Our target is translation initiation factor IF-1 1 from Cupriavidus metallidurans: MAKEELIEFGGVVSEALPDNRYRVTLENGVEIWAYASGKMQKHRIRILAGDRVTLEMSPYDLTKGRINFRHKS

Our starting binder is an antibody Fv, its heavy chain (HC) and light chain (LC) each numbered sequentially: VH: QVQLQESGPGLVKPSQTLSLTCSFSGFSSSPGYSQDGWIRQPSGKGLEWLAHILFDEILLYNPSLKSRLTISKDTSKNQVSLKITSVTAADTAVYFCAHTIGVAGGKLYWGQGTLVTVSS VL: DIQMTQSTSSLSASVGDRVTITCRASQSIDNSLNWYQQKPGKAVKLLIYYTNELASGVPSRFSGSGSGTDYTLTISSLQQEDFATYFCQQTYDPPPTFGQGTKLEIK

The two are predicted to dock like this:
Amino acid sequence: MAKEELIEFGGVVSEALPDNRYRVTLENGVEIWAYASGKMQKHRIRILAGDRVTLEMSPYDLTKGRINFRHKS
Amino acid sequence: QVQLQESGPGLVKPSQTLSLTCSFSGFSSSPGYSQDGWIRQPSGKGLEWLAHILFDEILLYNPSLKSRLTISKDTSKNQVSLKITSVTAADTAVYFCAHTIGVAGGKLYWGQGTLVTVSS
Amino acid sequence: DIQMTQSTSSLSASVGDRVTITCRASQSIDNSLNWYQQKPGKAVKLLIYYTNELASGVPSRFSGSGSGTDYTLTISSLQQEDFATYFCQQTYDPPPTFGQGTKLEIK
Repeated sequence: MAKEELIEFGGVVSEALPDNRYRVTLENGVEIWAYASGKMQKHRIRILAGDRVTLEMSPYDLTKGRINFRHKS
Repeated sequence: QVQLQESGPGLVKPSQTLSLTCSFSGFSSSPGYSQDGWIRQPSGKGLEWLAHILFDEILLYNPSLKSRLTISKDTSKNQVSLKITSVTAADTAVYFCAHTIGVAGGKLYWGQGTLVTVSS
Repeated sequence: DIQMTQSTSSLSASVGDRVTITCRASQSIDNSLNWYQQKPGKAVKLLIYYTNELASGVPSRFSGSGSGTDYTLTISSLQQEDFATYFCQQTYDPPPTFGQGTKLEIK
């Protein structure tokens, strides 16, 4: 793992997809692809459409993000 | 319609600085989450990522070339520029600019590329 | 740096054939794998992102699969316009790196 800086954003899940993949709408209305972090998958945290989430995004590929936290609604 | 066009010198002598400009059109003026970057392809070789500007402010460089690269953006002109100092024949390549909007469906736009030859 | 290897540099096929192009990473890249199409004199086109997601406007005959270190691009029924060079790219760990390309020639 490089010491790259990850960028965090808030968003709302618009669609849950197979294999721990999600569509997420960011606060500015942009939709991105996201996948659940290994930590969330290991703990079997359920993510549903409408959930508020925090994402990590690589500065090298803005087309996808990693969900690392689910907020209680 | 989104269009990207690279502009460069064509021919550069060794040890000089190579300057490239990419002009964008057809974009919304406030995309929110975008990156602008440069990729090159030396003749007979694969593609090599050079640099990004993220959200018009965060600069990222290929570590193997970092000391020679400078990327900049003029948002009022919709232009992104790249400078490569102290060029050698190894810098001869087709240079592409690219723009990514962080949306579902993977919208990534590349220019057609511009050839730069480093030769005495 | 993560090296991306496309073991086949050139491939010939006929219109209508099923074609598979492979890409191997030097380490696991957790499905952070894109596919691009490059034709002479034209802008590079994104085909597939995140292993198997079809980019906007790309025909459904293109598909991607894979995991870990091994990834594939499949064209289910090759068309005349599909002759091009195809590149994979990892975006898991900086710097993003590309395979050397596979040139697809149509008989």

Every structure here is a computer prediction, and every outcome is calculated from the modelled interface rather than measured.

We begin with LC P94W, and the predicted effect on affinity is detrimental. In the starting design, LC Pro94, in CDR-L3, rests against the target's Tyr60. With tryptophan there, the binder can no longer be placed reliably on the target. The large indole may simply not fit where the compact proline ring does.

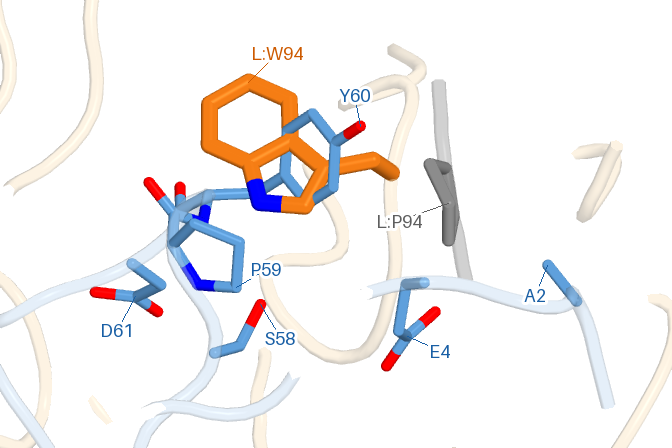
LC P94W, overlaid on the earlier pose near target Glu4, Pro59 and Tyr60, with the old side chain gray, the new one orange and target residues blue. In every panel, a dashed line is a polar contact in that particular model; the text follows the consensus of the predictions, so the two can differ.

With HC T100L + LC P96A, the complex is predicted to be looser than with the working design, our best so far. HC Thr100, in CDR-H3, has no consistent partner, while LC Pro96, in CDR-L3, also touches target Tyr60. The mutant's binding mode is uncertain. Alanine plausibly gives the tyrosine less support, but we cannot separate the two replacements.

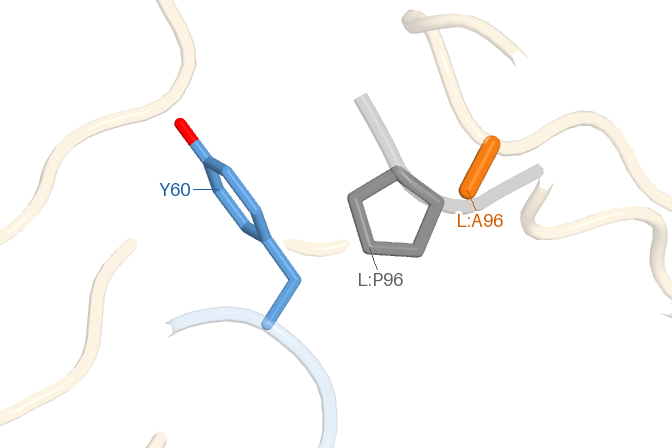
LC P96A, overlaid on the earlier pose beside target Tyr60.

Next is LC T91Q, a predicted regression from the working design. This CDR-L3 threonine lies against target Asp61 and hydrogen-bonds to both it and Lys64. Glutamine can form hydrogen bonds too, yet no dependable complex emerges. Its longer side chain probably puts the polar group in a less useful place.

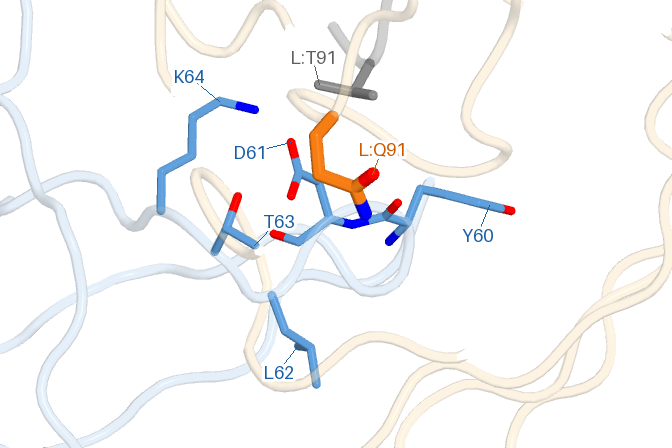
LC T91Q, overlaid on the earlier pose near target Asp61, Thr63 and Lys64.

For HC Y33R, the expected effect on affinity is detrimental. HC Tyr33, in CDR-H1, nestles against target Phe9, Leu26 and Asn28, and with arginine the binder's position becomes unclear. A flexible, charged side chain seems a poor substitute for an aromatic ring on this largely nonpolar patch.

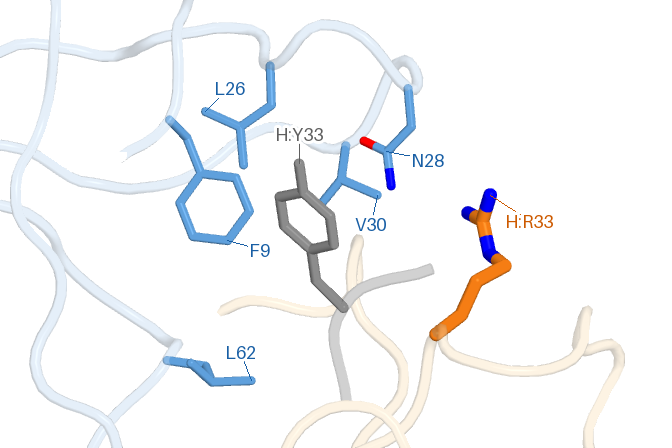
HC Y33R, overlaid on the earlier pose near target Phe9, Leu26 and Asn28.

The complex bearing HC L60F is predicted to be about as tight as with the working design. At this CDR-H2 position, leucine and phenylalanine both cover target Pro59 and Tyr60. Either hydrophobic group apparently does the job, and the ring finds no new partner. We keep leucine, so we are still working from the starting sequence.

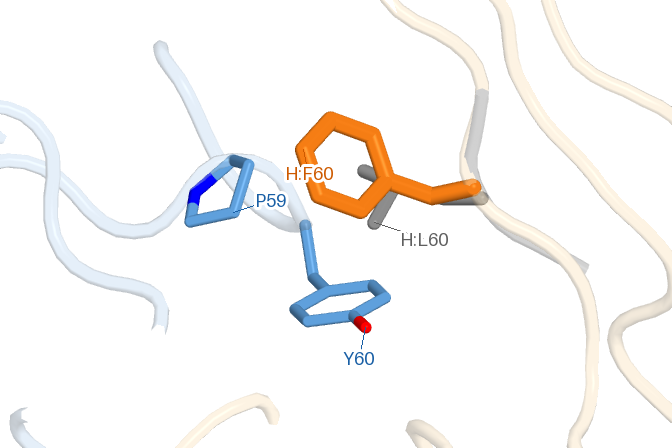
HC L60F beside target Pro59 and Tyr60.

Now take LC T91A, a computed step back from the working design. Alanine lacks the hydroxyl that threonine offers to target Asp61 and Lys64, and the model settles on no trustworthy arrangement. Together with the glutamine result, this suggests that the position needs a side chain both short and polar.

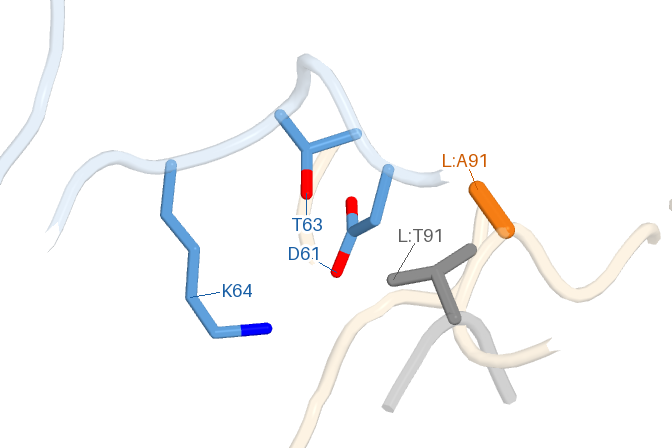
LC T91A near target Asp61, Thr63 and Lys64.

For HC Q35K + LC D93L, the predicted effect on affinity is beneficial. In CDR-H1, lysine retains glutamine's contact with target Leu62 and adds a hydrogen bond to the Tyr60 backbone. In CDR-L3, the aspartate only grazes target Ala2, and leucine has no regular partner. Meanwhile, HC Leu54 and Phe55 lose touch with target Leu62. The new bond may help, though neither replacement is tested alone. Both enter the working design.

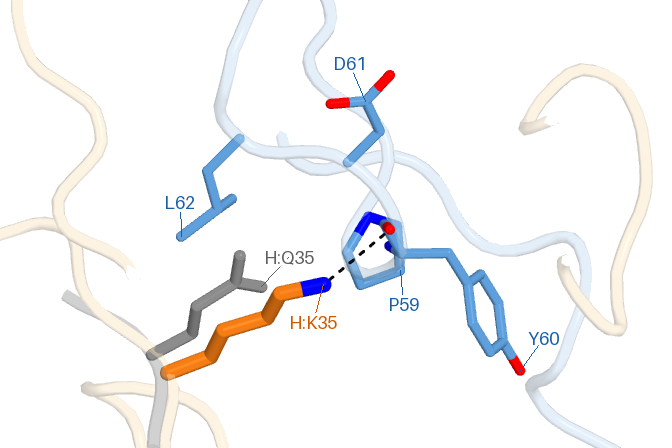
HC Q35K near target Tyr60 and Leu62.

With HC G102V + LC P94G, the modelled complex is likely looser than with the working design. In CDR-H3, valine turns glycine's faint brush with target Val30, Ile32 and Leu62 into real packing against Leu62. But LC Gly94 hardly reaches target Tyr60, HC His52 loses that ring and its hydrogen bond to the target's Pro59 backbone, and LC Thr91 loses its bond to target Lys64. Removing the proline may slacken CDR-L3 and mask any benefit from valine.

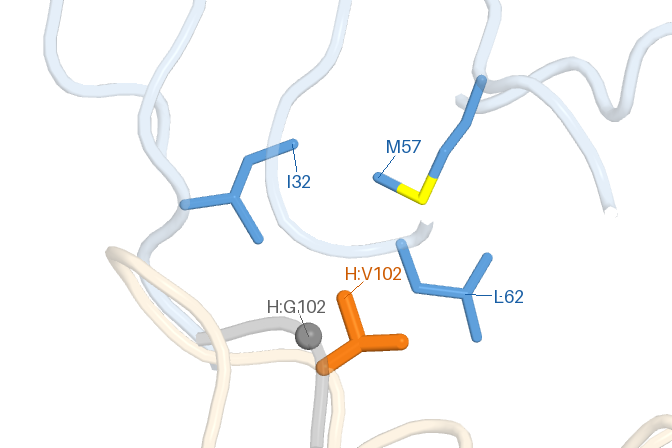
HC G102V near target Ile32, Met57 and Leu62.

Then comes HC Y33F + LC Y50T, a large predicted regression. In the working design, HC Tyr33 contacts target Phe9, Leu26, Asn28 and Val30, with a hydrogen bond to Asn28. LC Tyr50, in CDR-L2, spans target Arg21, Trp33, Tyr35 and Lys64. We remove a hydroxyl from one and a whole ring from the other, and get no credible placement. Either loss could be responsible.

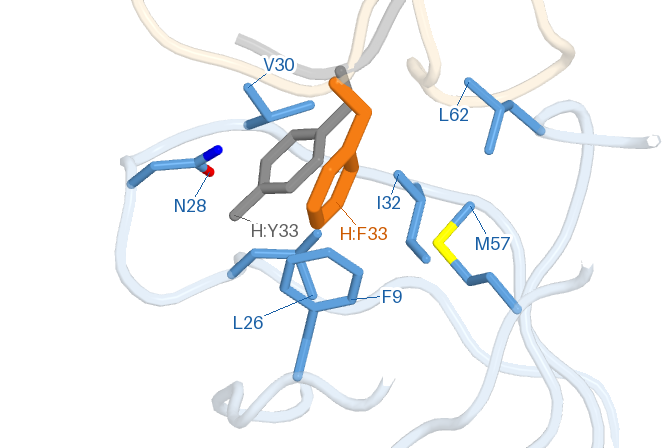
HC Y33F near target Phe9, Leu26, Asn28 and Val30.

For HC K35V + HC G102V, the computed effect on affinity is beneficial. HC Val35 gives up lysine's hydrogen bond to the target's Tyr60 backbone but stays against Leu62. HC Val102 meets target Met57 and Leu62, where glycine offered little. HC Leu54 also gains target Ile7, and HC Thr100 gains Leu62. Hydrophobic packing appears to outweigh the lost bond, and we carry both valines forward. Notice that G102V has now appeared in both a losing and a winning pair, so its own contribution remains open.

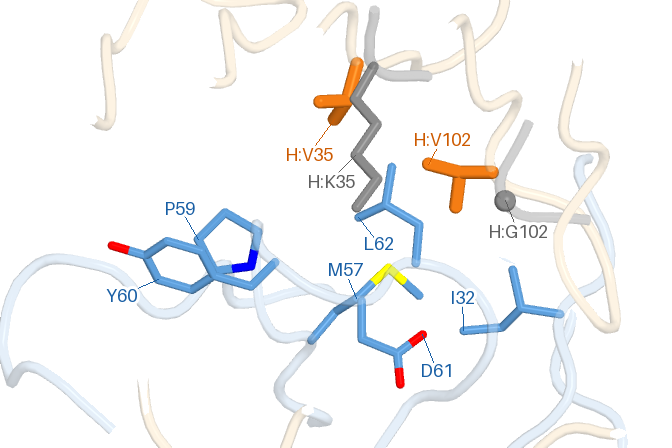
HC K35V + HC G102V near target Met57, Tyr60 and Leu62.

The complex bearing HC F55N is expected to be looser than with the working design. This CDR-H2 phenylalanine leans on target Ile7, whereas asparagine makes no lasting contact. HC His52 again lets go of target Pro59 and Tyr60, and HC Tyr33 loses its packing with target Asn28. The ring may therefore help seat its neighbours as well as cover a nonpolar spot.

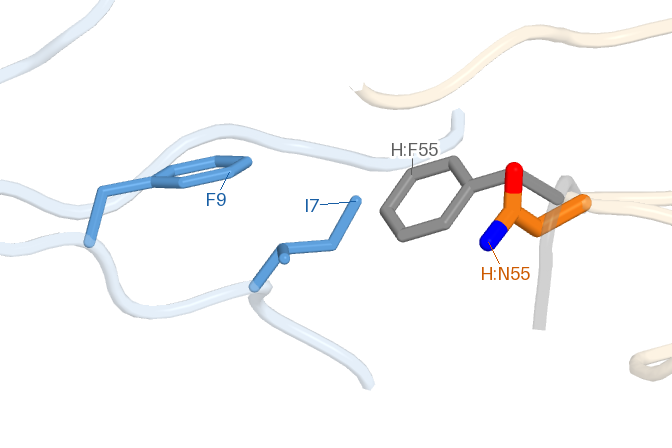
HC F55N near target Ile7 and Phe9.

We turn to LC P96F, a steep predicted decline from the working design. Proline sits against target Tyr60, and with phenylalanine the docking becomes unreliable. You might hope for stacking between two aromatic rings, but crowding or a reshaped CDR-L3 seems more likely.

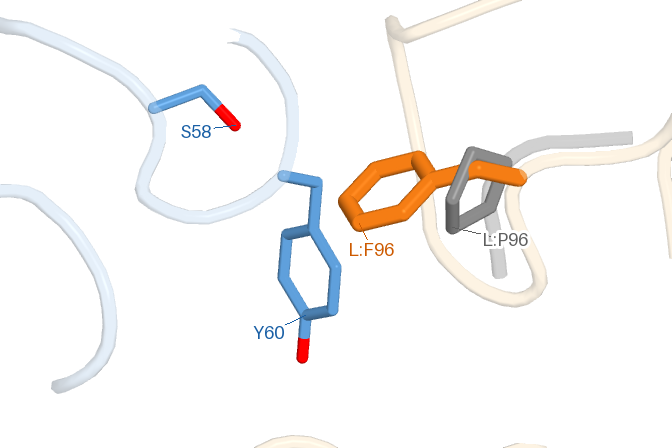
LC P96F, overlaid on the earlier pose near target Ser58 and Tyr60.

For HC H52I, the expected effect on affinity is strongly detrimental. This CDR-H2 histidine does two jobs, hydrogen-bonding to the backbone of target Pro59 and pressing against Tyr60. With isoleucine, the bound arrangement is unresolved. Its side chain offers neither a flat ring nor a hydrogen bond, so hydrophobicity alone is apparently insufficient here.

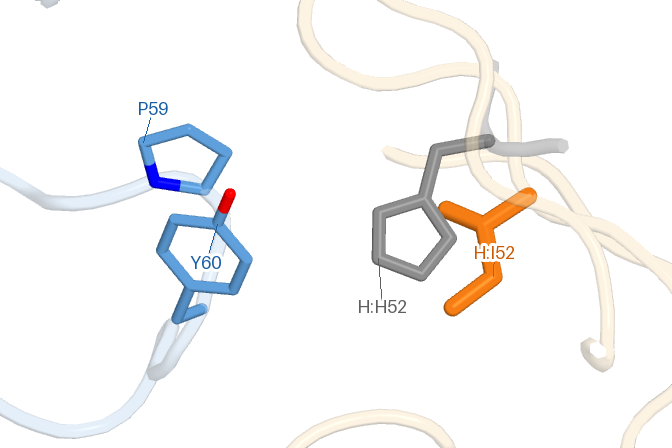
HC H52I beside target Pro59 and Tyr60.

With LC E53V, the complex is predicted to be tighter than with the working design. The CDR-L2 glutamate touches target Arg21 and Trp33, forming a salt bridge with the arginine. Valine keeps only Trp33, while elsewhere LC Pro94 picks up target Glu4. These contacts do not fully explain the gain. Perhaps the salt bridge scarcely repays the cost of stripping water from its charges, and valine suits the indole better. We keep this replacement.

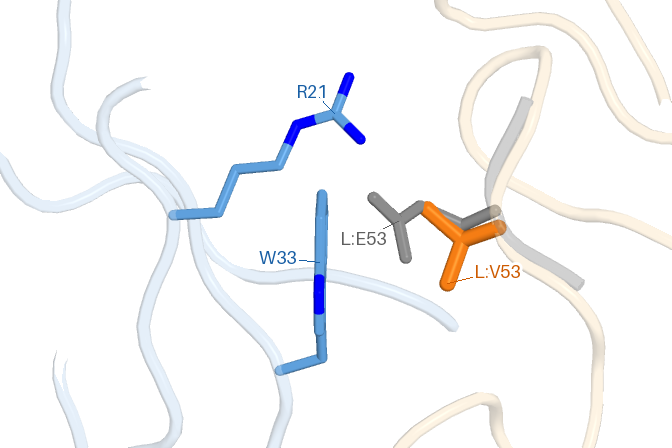
LC E53V beside target Arg21 and Trp33.

Consider LC Y50W, a predicted regression from the working design. Tryptophan retains tyrosine's partners, target Arg21, Trp33, Tyr35 and Lys64, and its backbone hydrogen-bonds to Arg21. Other gains include hydrogen bonds from LC Ser32 to target Lys64 and from LC Tyr49 to target Trp33. However, HC Gly105 loses its main-chain bond with target Thr63, HC Thr100 leaves target Leu62, and LC Val53 leaves target Trp33. The bigger ring may win local contacts at the expense of the overall fit.

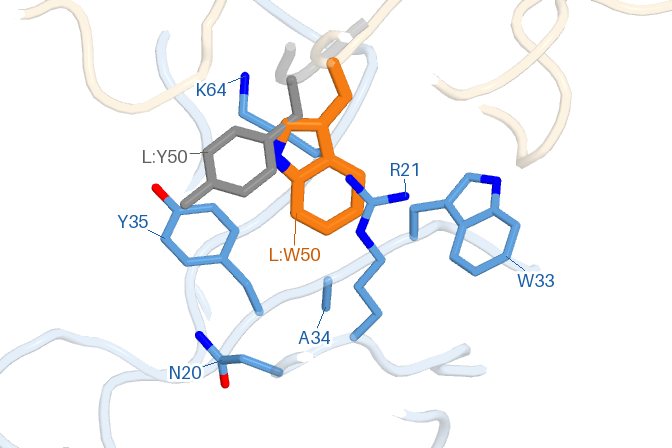
LC Y50W among target Arg21, Trp33, Tyr35 and Lys64.

For HC G32Y, essentially no effect on affinity is expected. This CDR-H1 glycine only skims target Asn28 and Val30. Tyrosine makes fuller contact with Val30, but LC Pro94 loses target Glu4. The gain and loss may cancel, and the working design keeps glycine.

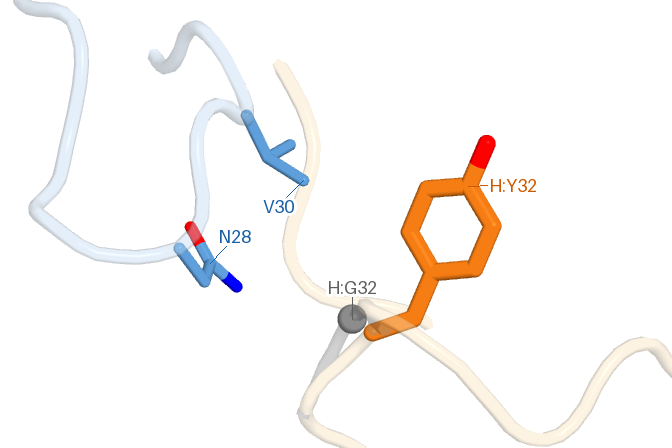
HC G32Y near target Asn28 and Val30.

The complex bearing LC Y50N is predicted to be far looser than with the working design. Asparagine reaches target Lys64 but abandons Arg21, Trp33 and Tyr35. LC Tyr49 also loses target Trp33, and LC Asn52 and Thr91 lose their hydrogen bonds to target Arg21 and Lys64, respectively. New contacts from HC Tyr33 and Ala104 evidently do not compensate. With both a larger and a smaller residue faring worse, tyrosine looks well sized for this site.

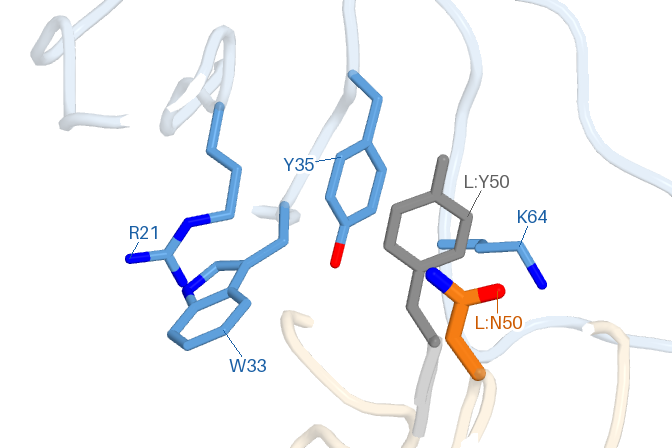
LC Y50N among target Arg21, Trp33, Tyr35 and Lys64.

Now LC S32D, a predicted improvement on the working design. This CDR-L1 serine only just reaches target Lys64. Aspartate forms a salt bridge with that lysine, touches target Met1 and hydrogen-bonds to its backbone. Nearby, LC Asn34 gains a hydrogen bond to target Asp61, and LC Tyr92 meets target Met1 and forms a main-chain bond with Ala2. In exchange, LC Thr91 loses its bond to target Lys64, and HC Thr100 loses target Leu62. The negative charge plausibly gives the lysine a better partner while helping to hold the target's N-terminus, and we keep it.

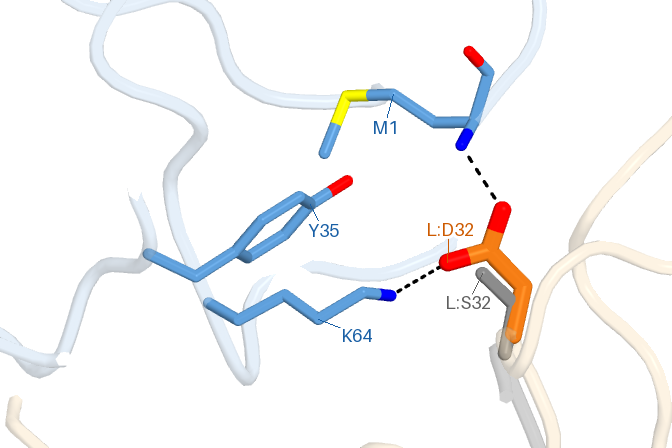
LC S32D near target Met1, Tyr35 and Lys64.

That mutant is the best of the series: VH: QVQLQESGPGLVKPSQTLSLTCSFSGFSSSPGYSVDGWIRQPSGKGLEWLAHILFDEILLYNPSLKSRLTISKDTSKNQVSLKITSVTAADTAVYFCAHTIVVAGGKLYWGQGTLVTVSS VL: DIQMTQSTSSLSASVGDRVTITCRASQSIDNDLNWYQQKPGKAVKLLIYYTNVLASGVPSRFSGSGSGTDYTLTISSLQQEDFATYFCQQTYLPPPTFGQGTKLEIK

It differs from the start by HC Q35V + HC G102V + LC S32D + LC E53V + LC D93L. Its predicted binding is far better, and its interface is modelled with confidence.

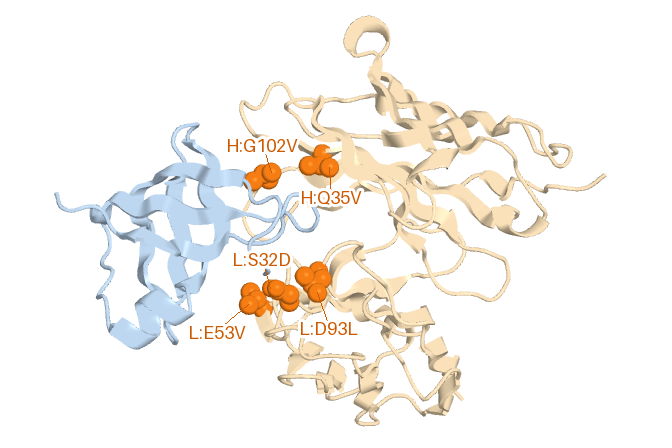
The whole final complex, with the target pale blue, the binder pale orange and side chains that differ from the start as orange spheres.

So what does this target want? Around its Pro59 and Tyr60, the predictions favor HC His52, compact prolines at LC 94 and 96, and a hydrophobic residue at HC 60. Around its Met57 and Leu62, they favor valines at HC 35 and 102, judged as a pair. On its strands, they favor aromatic rings: HC Tyr33 against Phe9, HC Phe55 against Ile7, and LC Tyr50 across Arg21, Trp33 and Tyr35, with nonpolar LC Val53 alongside. For its Asp61 and Lys64, they favor short polar partners, threonine at LC 91 and aspartate at LC 32.

The predictions argue against bulky rings in place of the CDR-L3 prolines, against trading those strand-facing aromatics for charged or small polar residues, and against enlarging LC Tyr50. They also caution against valuing a bond for its own sake, since a hydrogen bond or salt bridge seems to help only when the surrounding interface still fits.